The site on this DUF2383 domain-containing protein from Eubacteriales poses a mixed chemical problem. Its helices and loops present flexible methionines, aromatic rings and small glycines and alanines, along with several positively charged side chains. A binder has to cover an uneven, largely hydrophobic surface while leaving the polar groups with a partner or with access to water. The candidate here is a 66-residue minibinder.

Target sequence: MDTDMSTKNDTIRLAGHCDAGCKMAIDSMDQISRYVTDDNLRNVISSSKNRHKDLEQEASGLLNKYGRNEQDPQKMASAFSWLSTEMKMMFKDDNNQIAKIMMNGCNMGIQSISEDINKYSNASSESVSLAKKLVKAEENFMRDLERFL

Starting design: MISQESLDGFRRDARRLMREALRDGWSQAEFYRQVRAAAERNFADPDDPWVTAESGFLYVIFELPR

Predicted starting complex, target first:
Amino acid sequence: MDTDMSTKNDTIRLAGHCDAGCKMAIDSMDQISRYVTDDNLRNVISSSKNRHKDLEQEASGLLNKYGRNEQDPQKMASAFSWLSTEMKMMFKDDNNQIAKIMMNGCNMGIQSISEDINKYSNASSESVSLAKKLVKAEENFMRDLERFL
Amino acid sequence: MISQESLDGFRRDARRLMREALRDGWSQAEFYRQVRAAAERNFADPDDPWVTAESGFLYVIFELPR
């Protein structure tokens, strides 16, 4: 099936942003979970991580369909691994602060994905649907986080 | 494709920018501009999805209550 170059380029960009965003979110949730002491908060974060894994697989599959994601998505060094000790102490032993950082991540993600949908206006309906599912996943995560604020 | 060298450079800039932002009381808008400039210095394509994800993480950290 021949794909219009404009549609192919926008689809690759939108799906690529969803894929990278999910990978960063999953890594961040893995790393921050070590500082969580409330089991209910841990479960909410774990549930969101699993949803992001599903969406990441969908994004990666879409990139493969357009012949783009040929490089192994290498294990990126965790964003947490380069943070200074002082910056890490902002979260440690503080379930409320952890919930706030996760909530801020959701807000930033919704804004960023929505901007991408508008910017990559020729992206395929499949990639737009994926991006909208990711927005919904962030909205659901925010709702689940509310009681820990 | 993003090299580890570019990521390391960006992360060094990010740490410096965060310290300066706290010291000098930067607005969110000023911090965003500086992080964008750092991305342009360290990456050939600052709109690369991975660059955007790294930048997003910094924005989340900066917006935490201090």

All structures and outcomes below are computed predictions, untested by experiment. Each variant is built from and compared with the reference, the best design up to that point.

## Variant 1: position 1

M to H at position 1 is predicted to leave binding about the same. The methionine, in the binder's N-terminal loop, rests against target Q71, which histidine only grazes. Binder W50 also loses contact with target A20, at no evident cost. The starting design remains the reference.

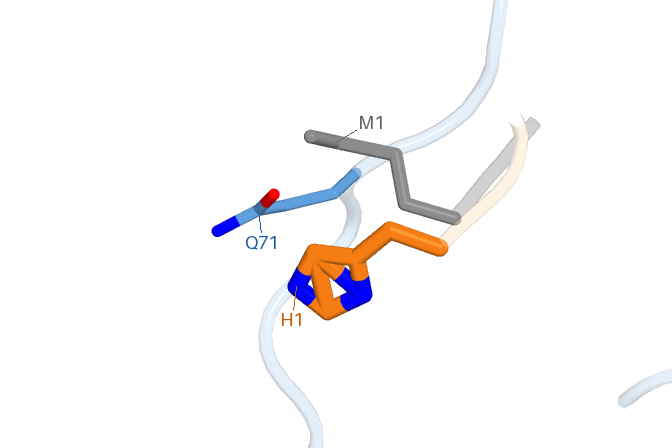
M to H at position 1 is shown near target Q71, with the old side chain in gray, the new one in orange and target residues in blue. The close-ups each come from a single predicted structure, whose polar contacts are dashed; the discussion ignores those that don't recur across predictions.

## Variant 2: position 57

F to P at position 57 is computed to be unfavorable and is dropped. From the binder's third helix, phenylalanine nestles among target A79, F80, W82 and L83. With proline, the binder cannot be placed reliably. Proline removes both the aromatic ring and a backbone hydrogen-bond donor, so packing and helix geometry may both suffer.

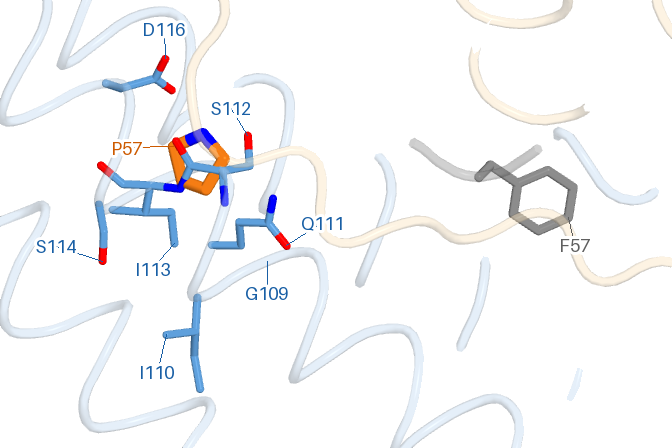
F to P at position 57 is overlaid on the reference pose, with target residues G109 through D116 drawn.

## Variant 3: position 49

With P to V at position 49, the design is predicted to bind worse. Proline lies against target G16 and H17 at the start of helix 3, whereas the valine variant has no dependable docking geometry. Proline often suits the first turn of a helix, and its rigidity may position this one. It stays.

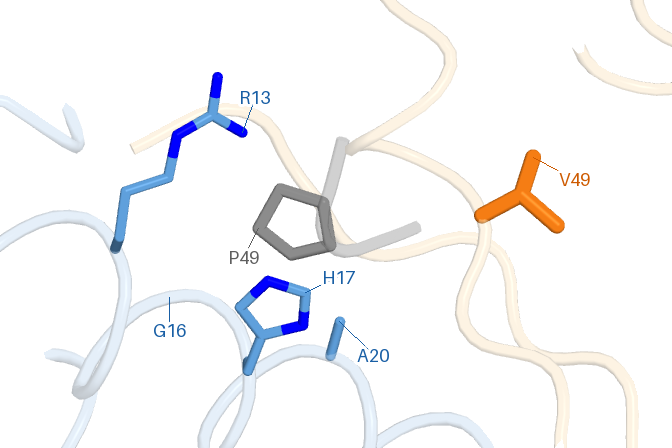
P to V at position 49 is superimposed on the reference pose beside target R13, G16, H17 and A20.

## Variant 4: position 48

D to N at position 48 is computed to be unfavorable, so aspartate is kept. This loop residue only brushes target R13 and H17, yet replacing it leaves the binder's placement uncertain. Asparagine is similar in size but neutral, which suggests that the charge matters, perhaps by complementing R13 or stabilizing the start of helix 3.

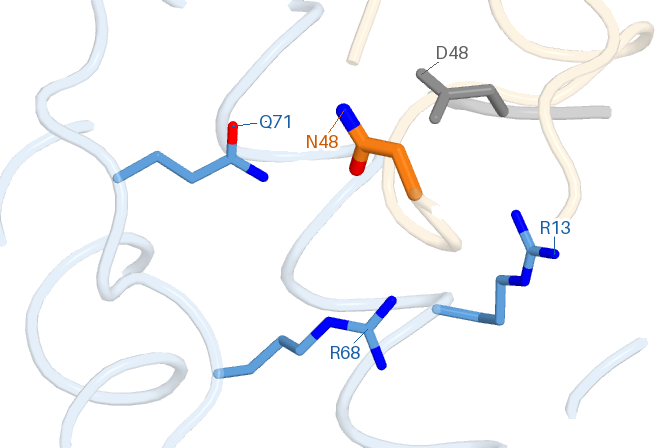
D to N at position 48 is laid over the reference pose with target R13, R68 and Q71.

## Variant 5: positions 11 and 50

The variant combining R to W at position 11 and W to L at position 50 is predicted to bind worse. Binder R11, in helix 1, hydrogen-bonds to the backbone of target A77 and leans on target W82. Binder W50, in helix 3, covers target A20, K23 and M76. No trustworthy arrangement emerges for the variant, and the loss cannot be assigned to either substitution. Neither is kept.

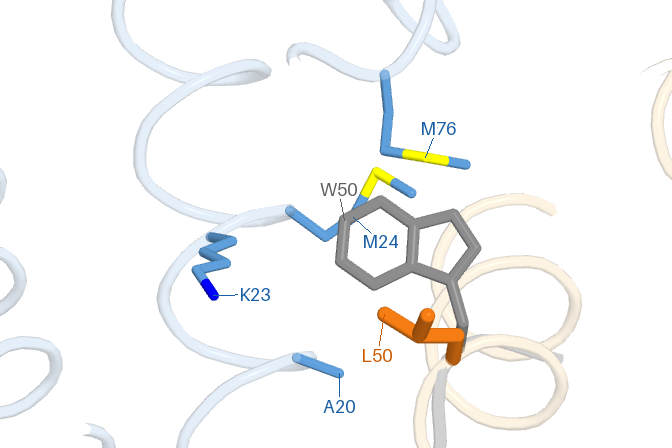
W to L at position 50 is overlaid on the reference pose with target A20, K23, M24 and M76.

## Variant 6: position 15

R to E at position 15 is computed to be strongly favorable and gives the new reference. In helix 1, arginine lies against target W82 and hydrogen-bonds to its backbone. Glutamate keeps only the packing. Binder D47 gains a backbone hydrogen bond to target H17 and a salt bridge with target K119, and binder E54 reaches target W82. Binder M18 and F57 lose contact with target M87 and L83, respectively.

The local contacts do not explain so large a gain. One possibility is that glutamate eases repulsion within the arginine-rich first helix.

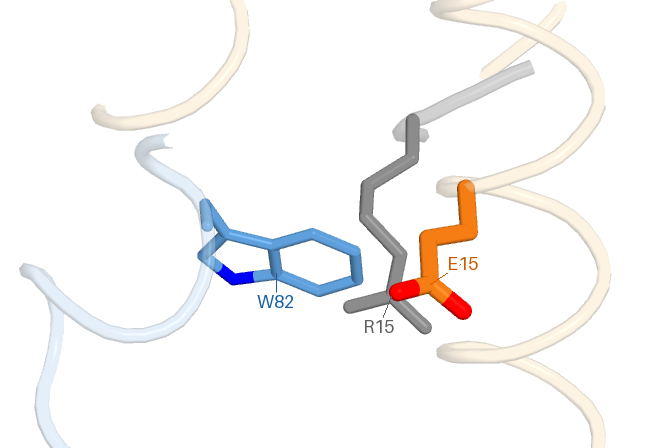
R to E at position 15 is shown beside target W82.

## Variant 7: positions 7 and 58

L to I at position 7 together with L to V at position 58 is computed to be unfavorable. In helix 1, position 7 loses its hold on target M76, while in helix 3 valine still meets target W82 as leucine does. Binder A14 and E15 come away from W82, and binder R11 stops packing against target A77.

New hydrogen bonds from binder E15 to target S84, and renewed contact between binder M18 and target M87, do not compensate. Both replacements are beta-branched and may suit helices less well, but their effects are not separated. Both leucines stay.

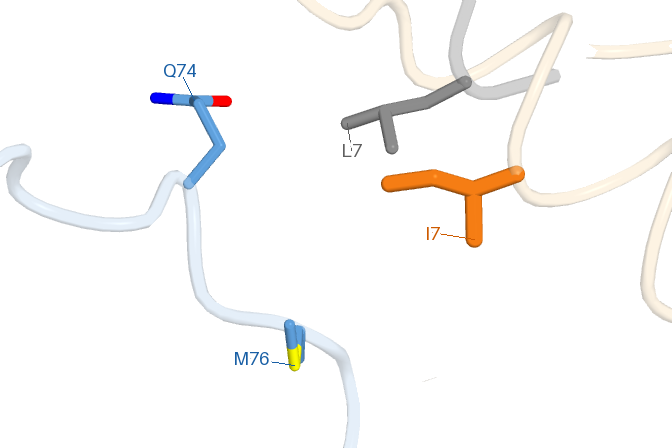
L to I at position 7 appears with target Q74 and M76.

## Variant 8: position 56

After G to V at position 56, the design is predicted to bind better and becomes the reference. Glycine in helix 3 scarcely reaches target M108, whereas valine presses against it. Binder V60 also gains contact with target I101. The added hydrophobic side chain probably fills space that glycine leaves empty.

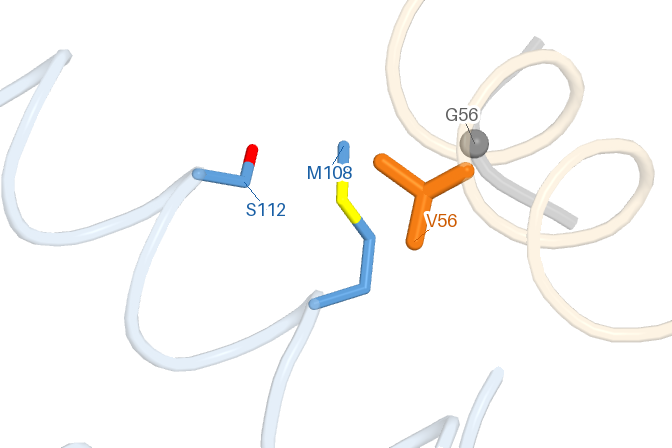
G to V at position 56 is shown with target M108 and S112.

## Variant 9: position 64

L to A at position 64 is computed to be neutral, leaving the reference unchanged. Late in helix 3, leucine touches target M90, F91, Q97 and I101. Alanine retains only I101, which binder V60 no longer contacts. Leucine's broad reach apparently brings little net benefit.

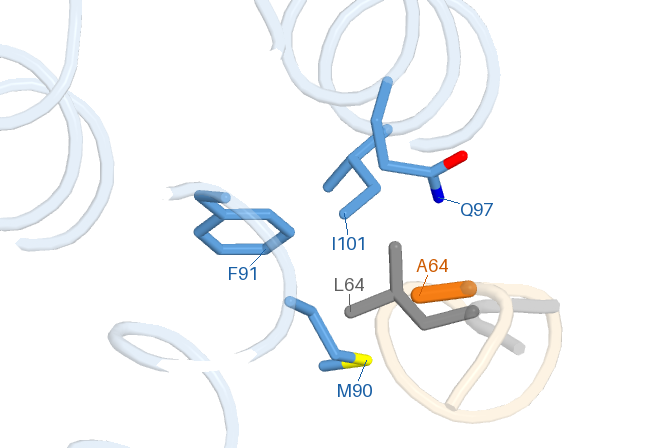
L to A at position 64 is drawn with target M90, F91, Q97 and I101.

## Variant 10: position 48

D to M at position 48 is computed to be highly unfavorable and is discarded. Aspartate only skims target R13, H17 and Q71, but with methionine the complex is poorly defined. Taken with the asparagine result, this suggests that the loop needs a small, negatively charged residue here.

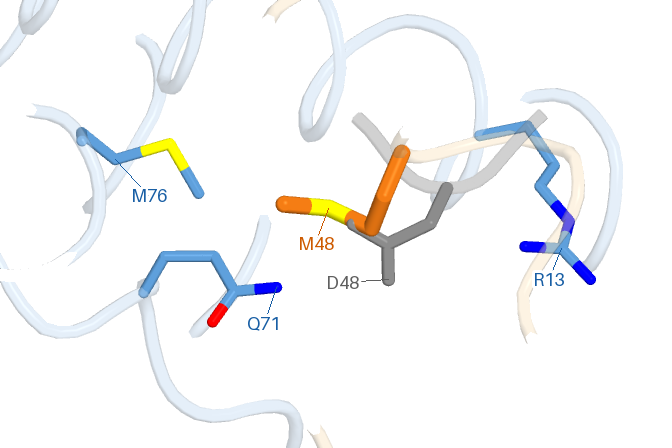
D to M at position 48 appears with target R13, Q71 and M76.

## Variant 11: position 53

A to P at position 53 yields a variant predicted to bind far worse. Alanine fits against target A20 and M24, while proline leaves no reliable bound arrangement. Beyond the first turn of helix 3, proline probably disrupts the backbone hydrogen bonds that keep neighboring side chains aligned. Alanine is retained.

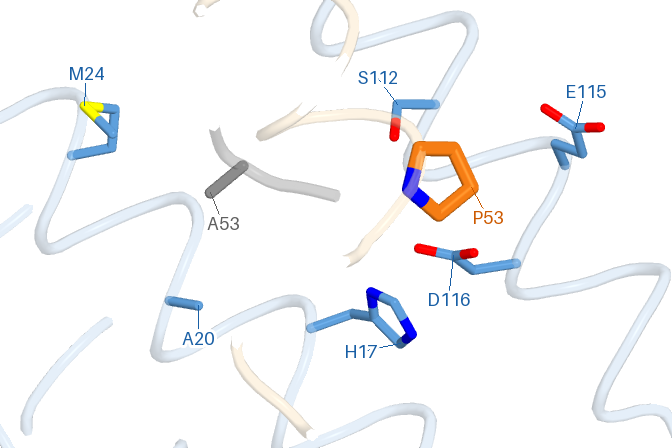
A to P at position 53 is superimposed on the reference pose with target H17, A20, M24, S112, E115 and D116.

## Variant 12: position 59

Y to M at position 59 is computed to be unfavorable, so tyrosine stays. Either side chain reaches target M108 from helix 3, but in the variant binder Y32 loses its own contact with M108. The rigid ring at position 59 may organize this patch better than a flexible chain can.

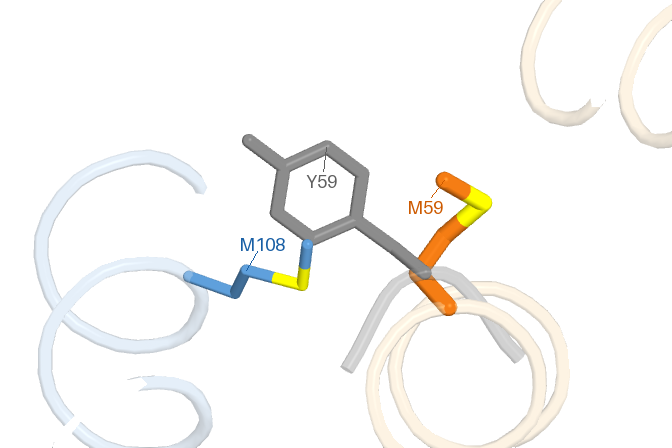
Y to M at position 59 is shown next to target M108.

## Variant 13: positions 64 and 65

With L to A at position 64 and P to A at position 65, the design is predicted to bind better, and both substitutions enter the reference. Position 64 again gives up target M90, F91 and Q97 and keeps I101. Position 65 trades packing against target Q97 for a glancing contact with M90. Binder M18 regains target M87 and binder I61 meets target M90, while binder Y32 leaves target M108.

Since the substitution at 64 is neutral alone, removing the proline appears necessary for the gain, perhaps by relaxing the end of helix 3. Whether it would suffice alone is unknown.

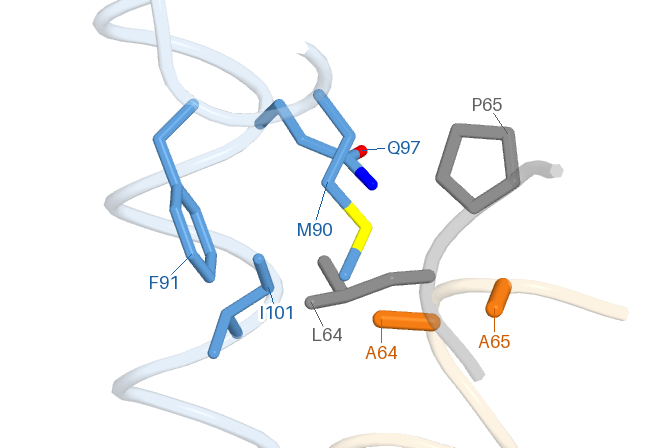
L to A at position 64 and P to A at position 65 are shown with target M90, F91, Q97 and I101.

## Variant 14: position 1

M to G at position 1 makes essentially no difference to predicted binding and is not carried forward. Both residues only graze target Q71, and a new backbone hydrogen bond from binder A64 to target Q97 brings no evident advantage.

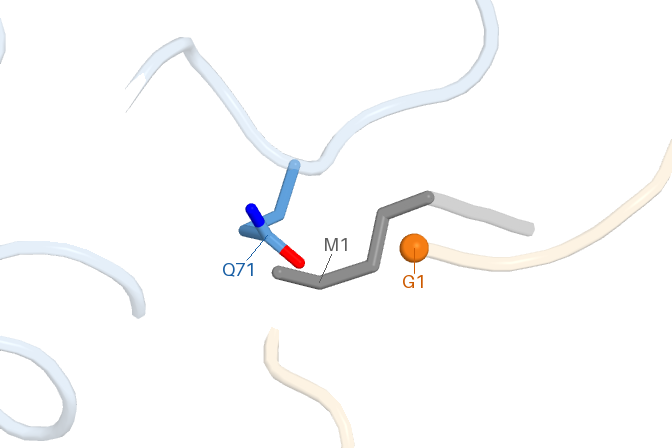
M to G at position 1 is drawn near target Q71.

## Variant 15: position 57

F to W at position 57 is computed to be strongly unfavorable. Tryptophan keeps target M24, A79 and F80 but exchanges W82 and L83 for S28 and M102. Binder R11 loses its hydrogen bond to the target A77 backbone, although binder A64 gains a backbone hydrogen bond to target Q97. The larger ring seems to sit differently and disturb the surrounding fit. Phenylalanine stays.

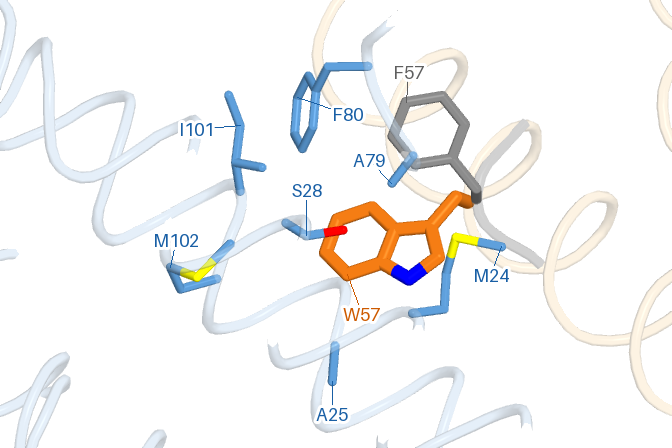
F to W at position 57 appears among target M24, S28, A79, F80 and M102.

## Variant 16: position 49

The variant with P to Y at position 49 is predicted to bind far worse and is set aside. Tyrosine keeps proline's contacts with target G16 and H17 and adds A20, and binder A64 again hydrogen-bonds to target Q97. However, binder D47 loses its backbone hydrogen bond to target R13. As with valine, losing proline's constraint may unsettle the preceding loop.

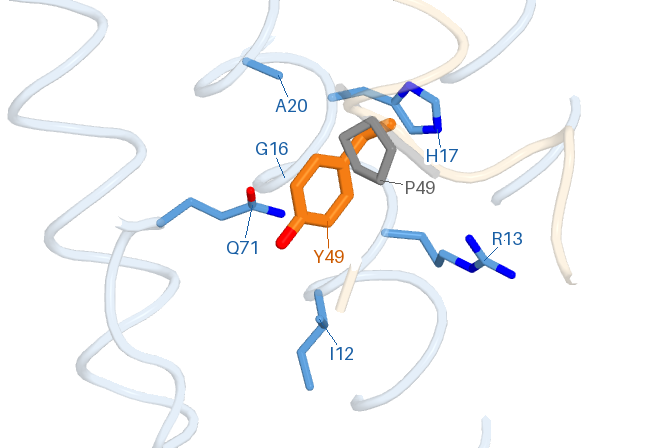
P to Y at position 49 is shown with target R13, G16, H17 and A20.

## The resulting design

The best design overall carries R to E at position 15, G to V at position 56, L to A at position 64 and P to A at position 65. It is predicted to bind far better than the start, with a confidently modelled interface.

Final sequence: MISQESLDGFRRDAERLMREALRDGWSQAEFYRQVRAAAERNFADPDDPWVTAESVFLYVIFEAAR

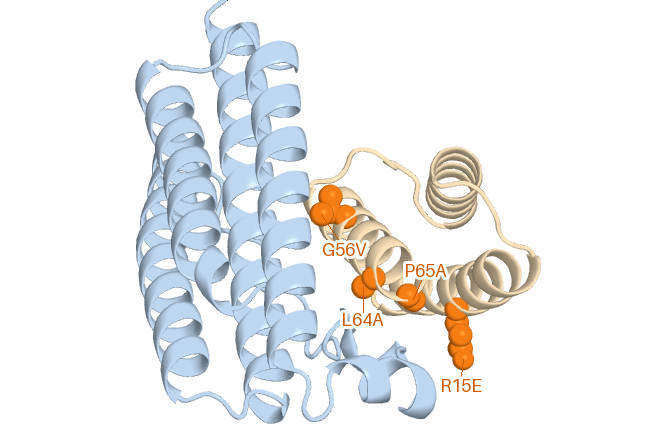
The whole final complex shows the target in pale blue and the binder in pale orange, with side chains that differ from the start as orange spheres.

The predictions favor a largely hydrophobic helix 3 at the center of the interface. Binder P49, W50 and A53 cover the target helix from G16 to M24, binder F57 fits among target A79, F80, W82 and L83, and binder Y59 and V60 meet target M108. From helix 1, binder L7, R11 and M18 engage target M76, A77, W82 and M87. An acidic loop completes the fit, pairing binder D45 with target R13 and binder D47 with target K119.

Glutamate over arginine at 15, aspartate at 48 and valine over glycine at 56 are also favored, though none is a prominent contact in the final model. Paired alanines suit 64 and 65, and position 1 tolerates change. The predictions argue against proline at 53 or 57, replacing the proline at 49, neutralizing 48, enlarging the ring at 57 or trading the ring at 59 for a flexible chain.